Engineer: The target is a DUF4168 domain-containing protein from Flavobacteriales, possibly just one domain of it: MKKLFLTLTLALASTALFAQIPSMNSMGIDPGKQTDMLMEQLASKIDMSDEQVAKMTDIHNEFFKAADKIVESGTMEQMNKLMGEKDSKVQSLLSKEDFIKYKEVTKQSTGALLDKMRKKSKE

The starting binder is a nanobody: QVQLQESGGGLVQSGGSLRLSCAASRNILSFVKMGWYRQAPGNQRELVASIRSDGTTKYVDSVKGRFTISRDIAENTVYLQMNSLNPEDTAVYYCKGTTVGYGTKDDYWGKGTQVTVSS

Modelled complex:
């Protein structure tokens, strides 16, 4: 009886460790950290002025804060609108070449937000 | 606190070569860009060469084909190999590192190393 419980517990713990995937919710609790990670990644690929760094930081602080609220209690339409508004602001700040790089850098995080919205709509 | 220390400057004859080193007090990949600048007497400080954290390099036209920027990540050091030097290259050479975080872009400068090219 005690050995059976130990064996089952070890198997479940091992399976849980391998199945764990970092979620945007655990990272998305702190919009400031998400923004800082993105800005460092962007600055490794594009050369931004002091003004561009400040404005891009403000845009993304507001974006991640609003995105967290929409994931919590919003709709896919609201998320798509938020993403479009963010992209429009960034496009007006960056050159055409740098905006292409921006879209490449943000592709995975955009996909993760949309996946979160799709999961929530099935609940 | 960030410290950048240049070395390798000196006096060299025209046509000669020098290699400058910039030792950083932290992992050089933590800078989004590092570079070399120079300032001749009576002039403004100007870019010579830069290297981004992804390895992309840039050079001012006057040094292309003569100067090479490189780095040793394990030694936390950035280099400037200077070949075919001429008297117009005479200047104080400065190492610069740039960080981005918390909505700001911060620049860090070394103290500089003198390069003098005689005719």
């Amino acid at each position: 009886m005690k050995k059976l419980f130990l064996t089952l517990t070890l198997a479940l713990a091992s399976t849980a460790l391998f199945a764990q995937i970092p979620s945007m919710n655990s990272m998305g609790i702190d919009p400031g950290k998400q923004t800082d990670m993105l800005m460092e990644q962007l600055a490794s690929k594009i050369d931004m002025s002091d003004e561009q760094v400040a404005k891009m930081t403000d845009i993304h602080n507001e974006f991640f804060k609003a995105a967290d609220k929409i994931v919590e209690s919003g709709t896919m339409e609201q998320m798509n609108k938020l993403m479009g508004e963010k992209d429009s602001k960034v496009q007006s700040l960056l050159s055409k070449e740098d905006f292409i790089k921006y879209k490449e850098v943000t592709k995975q995080s955009t996909g993760a937000l949309l996946d979160k919205m799709r999961k929530k709509s099935k609940e | 606190q960030v410290q950048l220390q240049e070395s390798g400057g000196g006096l060299v004859q025209s046509g000669g070569s020098l290699r400058l080193s910039c030792a950083a007090s932290r992992n050089i990949l933590s800078f989004v860009k590092m570079g070399w600048y120079r300032q001749a007497p009576g002039n403004q400080r100007e870019l010579v060469a830069s290297i981004r954290s992804d390895g992309t390099t840039k050079y001012v036209d006057s040094v292309k084909g003569r100067f090479t920027i490189s780095r040793d990540i394990a030694e936390n050091t950035v280099y400037l190999q200077m070949n075919s030097l001429n008297p117009e290259d005479t200047a104080v050479y400065y190492c610069k590192g740039t960080t981005v975080g918390y909505g700001t872009k911060d620049d860090y400068w070394g103290k500089g190393t003198q390069v003098t090219v005689s005719s």

How does it sit, numbering each chain sequentially?

Analyst: All structures and binding changes here are a model's predictions, not observations. The binder lies across a patch of target helix and loop. In its CDR1, Val32 rests against target Ala43 and Lys33 forms a salt bridge with Asp47. In CDR2, Arg52 also pairs with Asp47 and hydrogen-bonds to the backbone of Ala43, Ser44 and Ile46. In CDR3, Val100 sits against target Met39 and Ala43, Tyr102 meets Asp36, and Lys105 reaches Asp50 and the Met48 backbone.

Engineer: Tell me whether V32F affects binding.

Analyst: It seems to: predicted binding weakens. The binder's Val32 fits against target Ala43, whereas phenylalanine leaves no reliable pose. The ring may be too large for that spot.

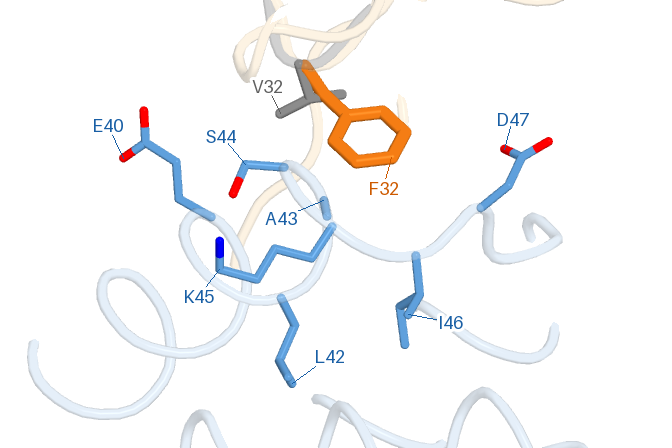
V32F laid onto the parent's pose near target Glu40, Ala43 and Asp47, with the old side chain gray, the new one orange and target residues blue. Dashes in these pictures mark polar contacts in a single prediction; the discussion ignores those that don't recur across predictions.

Engineer: How would you describe the impact of Y102Q?

Analyst: Positive, most likely. The binder's Tyr102 leans on target Asp36 and hydrogen-bonds to it through its own backbone. Glutamine keeps the bond and drops the packing. A flexible polar side chain may suit this acidic neighbor better than a ring. This becomes the parent sequence.

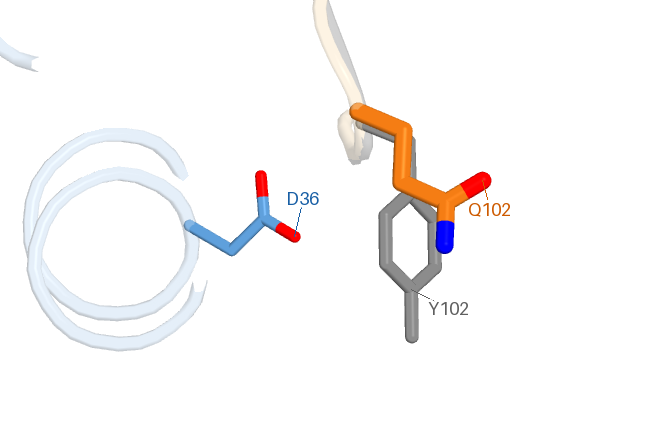
Y102Q beside target Asp36.

Engineer: Is the R52N variant an improvement over the parent sequence?

Analyst: No, it's predicted to be on par. In this parent, the binder's Arg52 bonds to the target's Ala43 backbone, lies against Ser44 and Lys45, and pairs with Asp47. Asparagine just touches Ser44 and bonds to its backbone, so the salt bridge looks dispensable. Arginine stays for now.

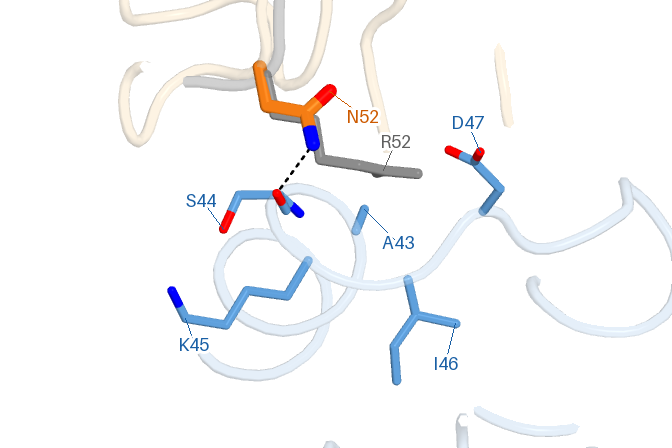
R52N beside target residues Ala43 through Asp47.

Engineer: Does D54I change how the binder holds the target?

Analyst: It seems to: predicted binding weakens sharply. Asp54, in the binder's CDR2, forms a salt bridge with target Lys45. With isoleucine, no dependable pose emerges. A greasy side chain cannot complement the lysine's charge, and it may also disturb the loop's turn.

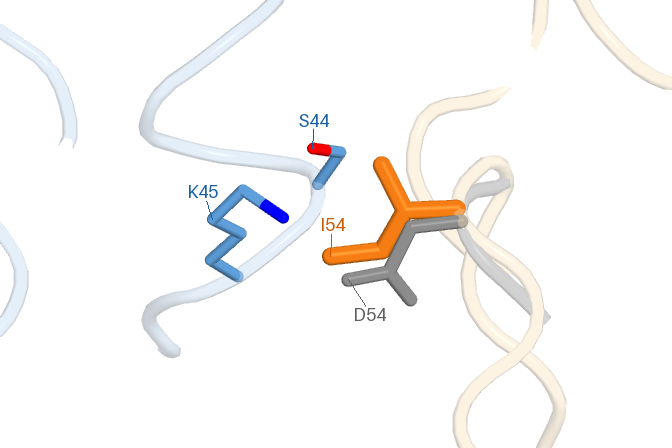
D54I laid onto the parent's pose, near target Ser44 and Lys45.

Engineer: What impact does Q102S have?

Analyst: Negative, most likely. Serine makes the same backbone hydrogen bond to target Asp36 as the binder's Gln102, so the contacts don't explain the decline.

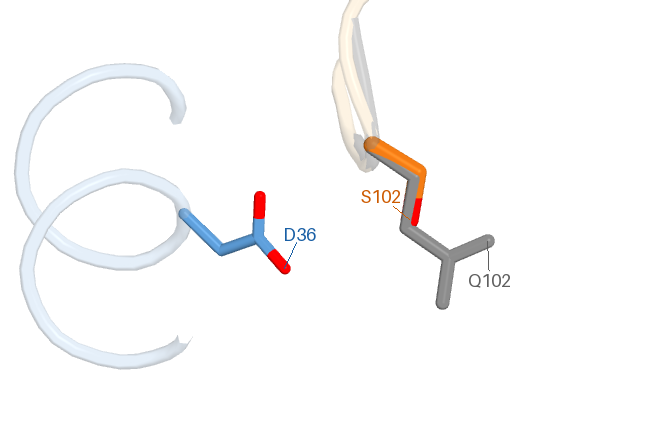
Q102S beside target Asp36.

Engineer: Does Q102V improve on the parent sequence?

Analyst: No, it's predicted to be a big step backward. Where the binder's Gln102 bonds to target Asp36, valine yields no trustworthy pose. Branching close to the backbone may hinder the loop shape that bond needs. Glutamine stays.

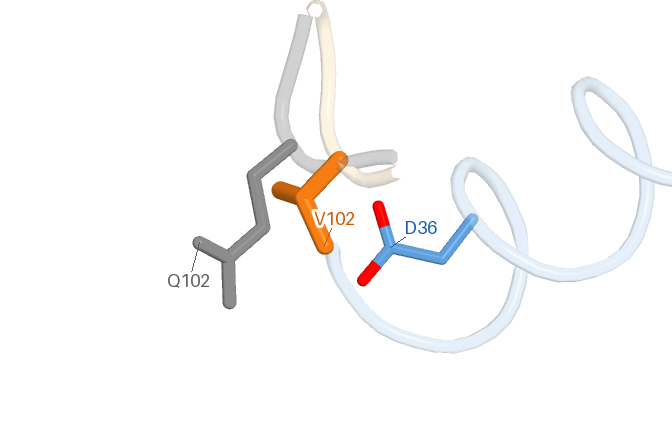
Q102V beside target Asp36.

Engineer: Tell me whether the R52L swap matters for binding.

Analyst: It seems to: predicted binding improves. Leucine gives up arginine's bond to target Ala43 and salt bridge with Asp47, and nestles against Ser44, Lys45 and Ile46. The binder's Lys33 now presses on Asp47, and its Asp54 settles against Ser44 with a backbone-to-backbone hydrogen bond. A compact nonpolar side chain plausibly lets the surfaces close up. Leu52 joins Gln102 in the parent sequence.

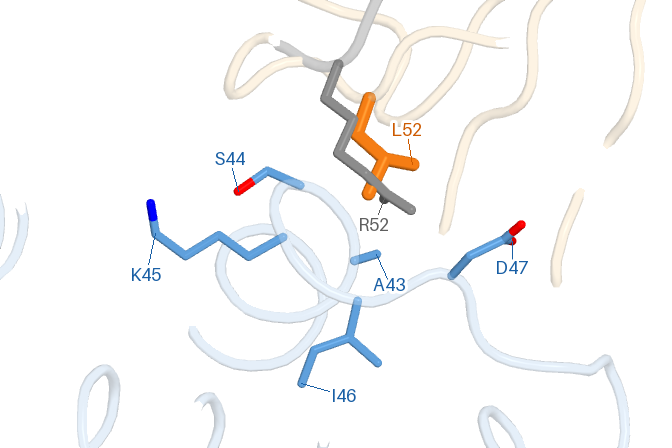
R52L beside target residues Ala43 through Asp47.

Engineer: How would you describe the effect of L52Q?

Analyst: Strongly negative, most likely. Glutamine bonds to the target's Ala43 backbone but loses leucine's packing on Ser44, Lys45 and Ile46. The binder's Val100 gains contact with target Val53, without making up the loss. Close packing appears to be worth more here than a hydrogen bond.

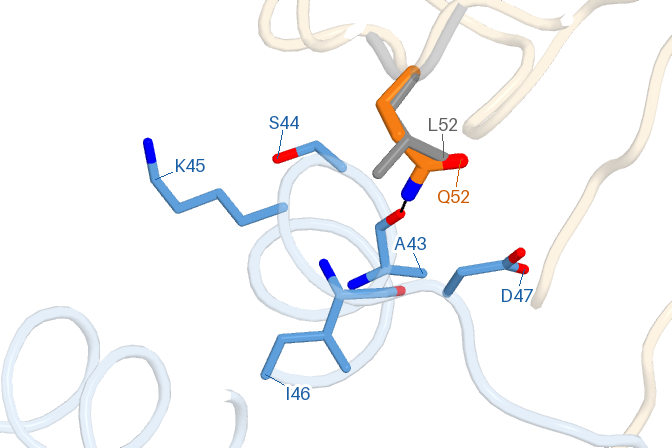
L52Q near target residues Ala43 through Asp47, with the old binder laid onto the new pose.

Engineer: Is the K105R variant better than the parent sequence?

Analyst: No, it's predicted to be much worse. The binder's Lys105 bonds to the target's Met48 backbone, pairs with Asp50, and lies against Asp50 and Val53. Arginine keeps all that except the packing on Asp50, and binder Val100 gains contact with Val53. Its broader tip may fit less well, but such small changes hardly explain so large a drop.

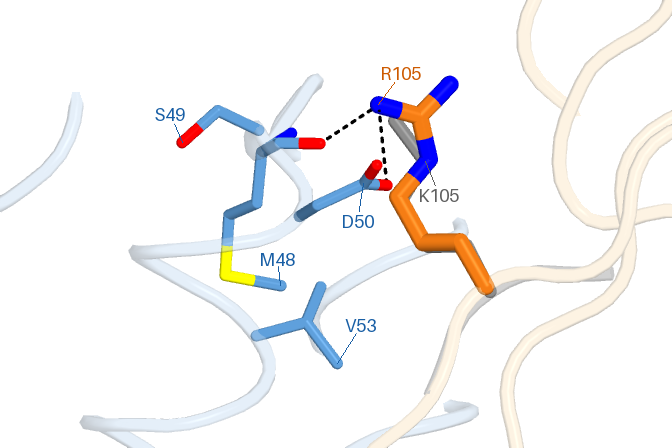
K105R beside target Met48, Ser49, Asp50 and Val53.

Engineer: Does F31L affect binding?

Analyst: It doesn't appear to, in the predictions. Neither phenylalanine nor leucine at this CDR1 position makes lasting contact with the target, which probably explains the tolerance. The binder keeps Phe31.

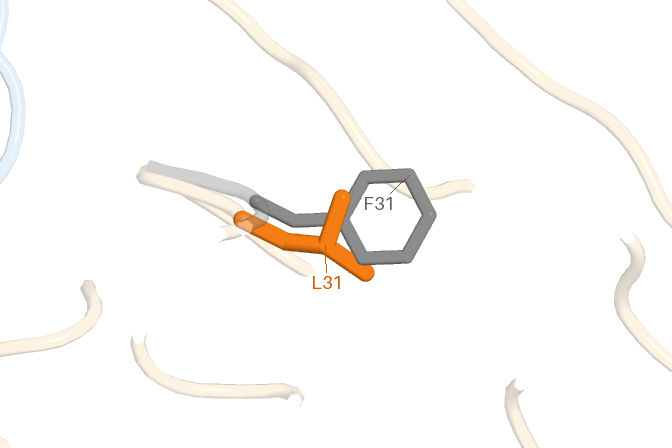
F31L, with no target residue close enough to be drawn.

Engineer: What is the impact of G103Y?

Analyst: Very negative, most likely. Gly103, in the binder's CDR3, only grazes target Asp36, Val53, Ala54 and Thr57. With tyrosine, the binder finds no convincing pose. There may be no room for a ring so near the target's helices.

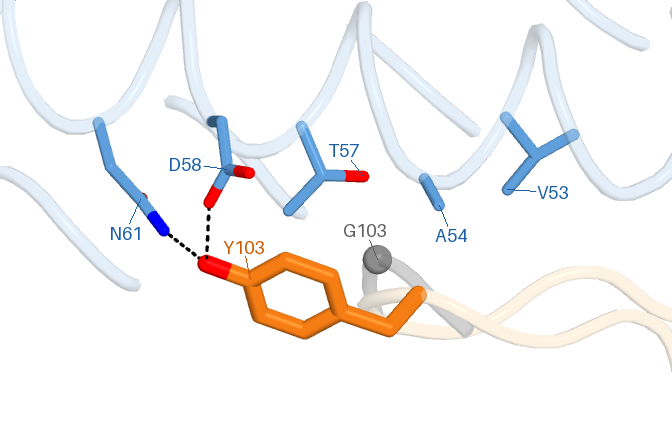
G103Y near target Val53, Ala54, Thr57, Asp58 and Asn61.

Engineer: Is S53Y an improvement on the parent sequence?

Analyst: No, it's a large predicted setback. The binder's Ser53 just brushes target Ser44. Tyrosine lies against that residue, but neighboring Leu52 loses its own contact there, suggesting that the ring props CDR2 away.

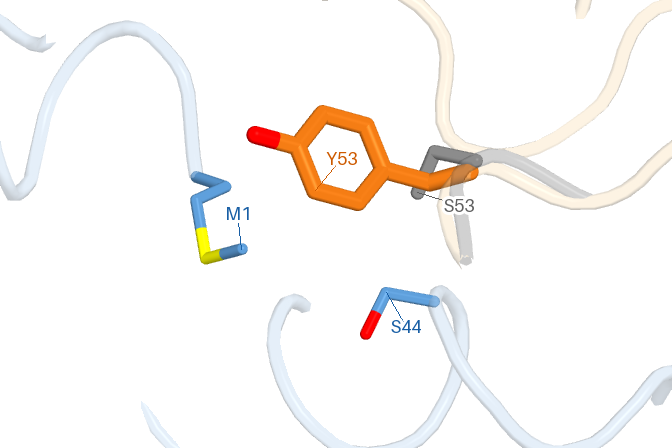
S53Y near target Met1 and Ser44, with the old binder laid onto the new pose.

Engineer: Tell me whether G103L changes binding.

Analyst: It seems to: predicted binding falls steeply. Glycine's light touch near target Val53 and Thr57 gives way to an uncertain pose. Leucine could in principle pack with valine, so the trouble is probably space or loop shape.

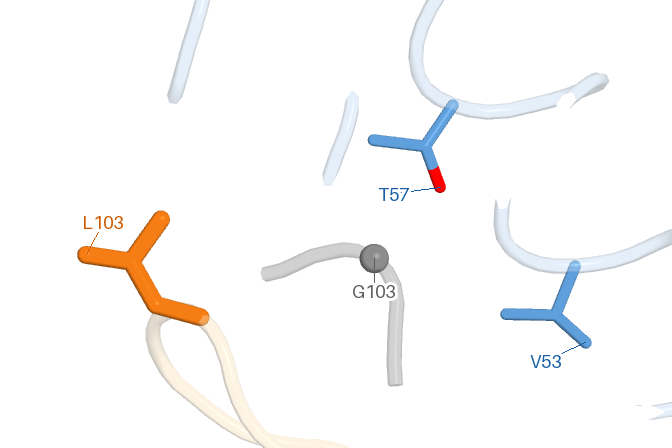
G103L laid onto the parent's pose, near target Val53 and Thr57.

Engineer: And how would you describe G103D?

Analyst: Strongly negative, most likely. Aspartate also leaves the pose unresolved, where glycine skims the target. Aromatic, aliphatic and acidic replacements all fare badly, so the binder seems to need glycine's tiny size or backbone freedom here.

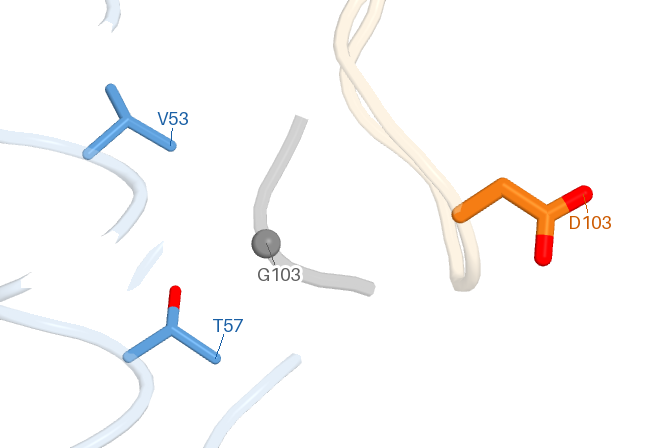
G103D laid onto the parent's pose, near target Val53 and Thr57.

Engineer: Is the S53G variant an improvement over the parent sequence?

Analyst: Yes, a predicted improvement. Serine's faint contact with target Ser44 becomes a backbone-to-backbone hydrogen bond, although the binder's Leu52 lets go of Ile46. Removing the side chain probably lets the main chains approach, which also fits the result with tyrosine. Gly53 enters the parent sequence.

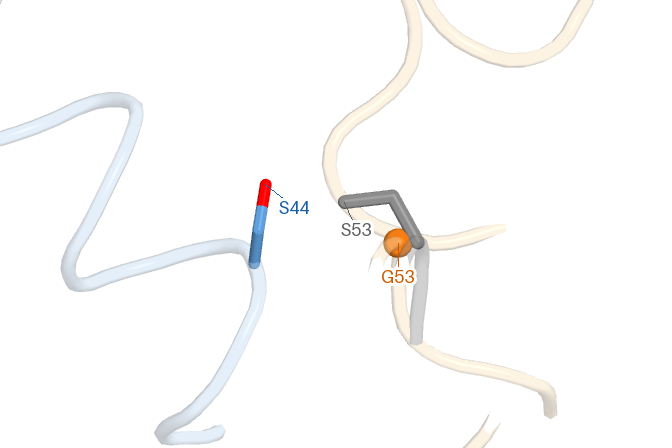
S53G beside target Ser44.

Engineer: Does the K33R swap affect binding?

Analyst: It seems to: predicted binding weakens greatly. Arginine keeps lysine's packing and salt bridge with target Asp47 and adds a bond to the Ala43 backbone. However, the binder's Asp54 loses its backbone bond and packing with Ser44, while gaining a salt bridge with Lys45. The larger side chain may shift CDR2 out of its close fit. Lys33 stays.

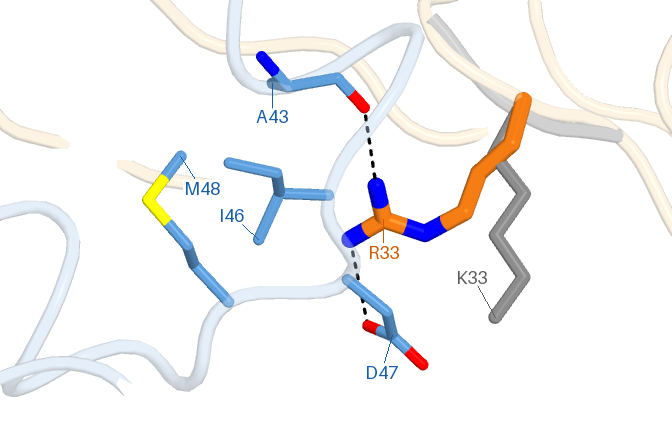
K33R near target Ala43, Ile46, Asp47 and Met48, with the old binder laid onto the new pose.

Engineer: Which design comes out best overall?

Analyst: The one carrying Y102Q, R52L and S53G, which is predicted to bind far better than the start, with a well-defined interface. Its sequence is: QVQLQESGGGLVQSGGSLRLSCAASRNILSFVKMGWYRQAPGNQRELVASILGDGTTKYVDSVKGRFTISRDIAENTVYLQMNSLNPEDTAVYYCKGTTVGQGTKDDYWGKGTQVTVSS

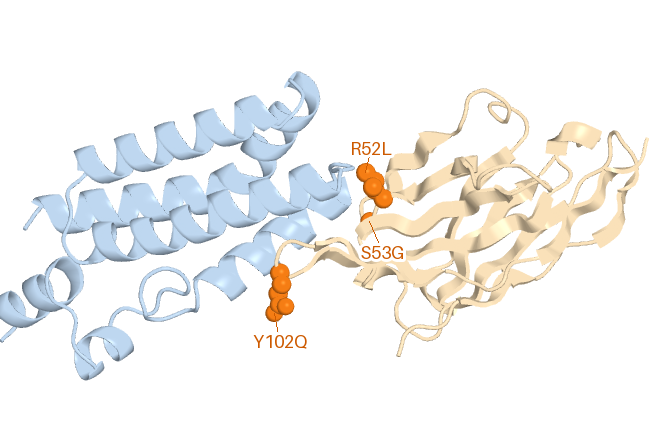
The final complex, with the target pale blue, the binder pale orange and side chains that differ from the start as orange spheres.

Engineer: So what does this target want from a binder?

Analyst: The predictions favor a close fit around target Ala43 through Lys45, with lysines meeting the nearby aspartates. The binder's Lys33 pairs with Asp47, while Lys105 pairs with Asp50, bonds to the Met48 backbone and rests on Val53. Small nonpolar side chains cover the helix, with binder Val32 against Glu40 and Ala43, and Val100, which no variant tests, against Met39 and Ala43.

In CDR2, they favor nonpolar Leu52 against target Ser44 and Lys45, followed by Gly53 and Asp54, whose backbones both bond to that of Ser44. In CDR3, they favor Gln102, with its backbone bonded to target Asp36, and glycine at 103.

They argue against bulk at binder positions 32, 53 and 103, glutamine at 52, isoleucine at 54, serine or valine at 102, and arginine in place of either interface lysine. An added contact is a poor trade in these models when it loosens the fit against target Ser44.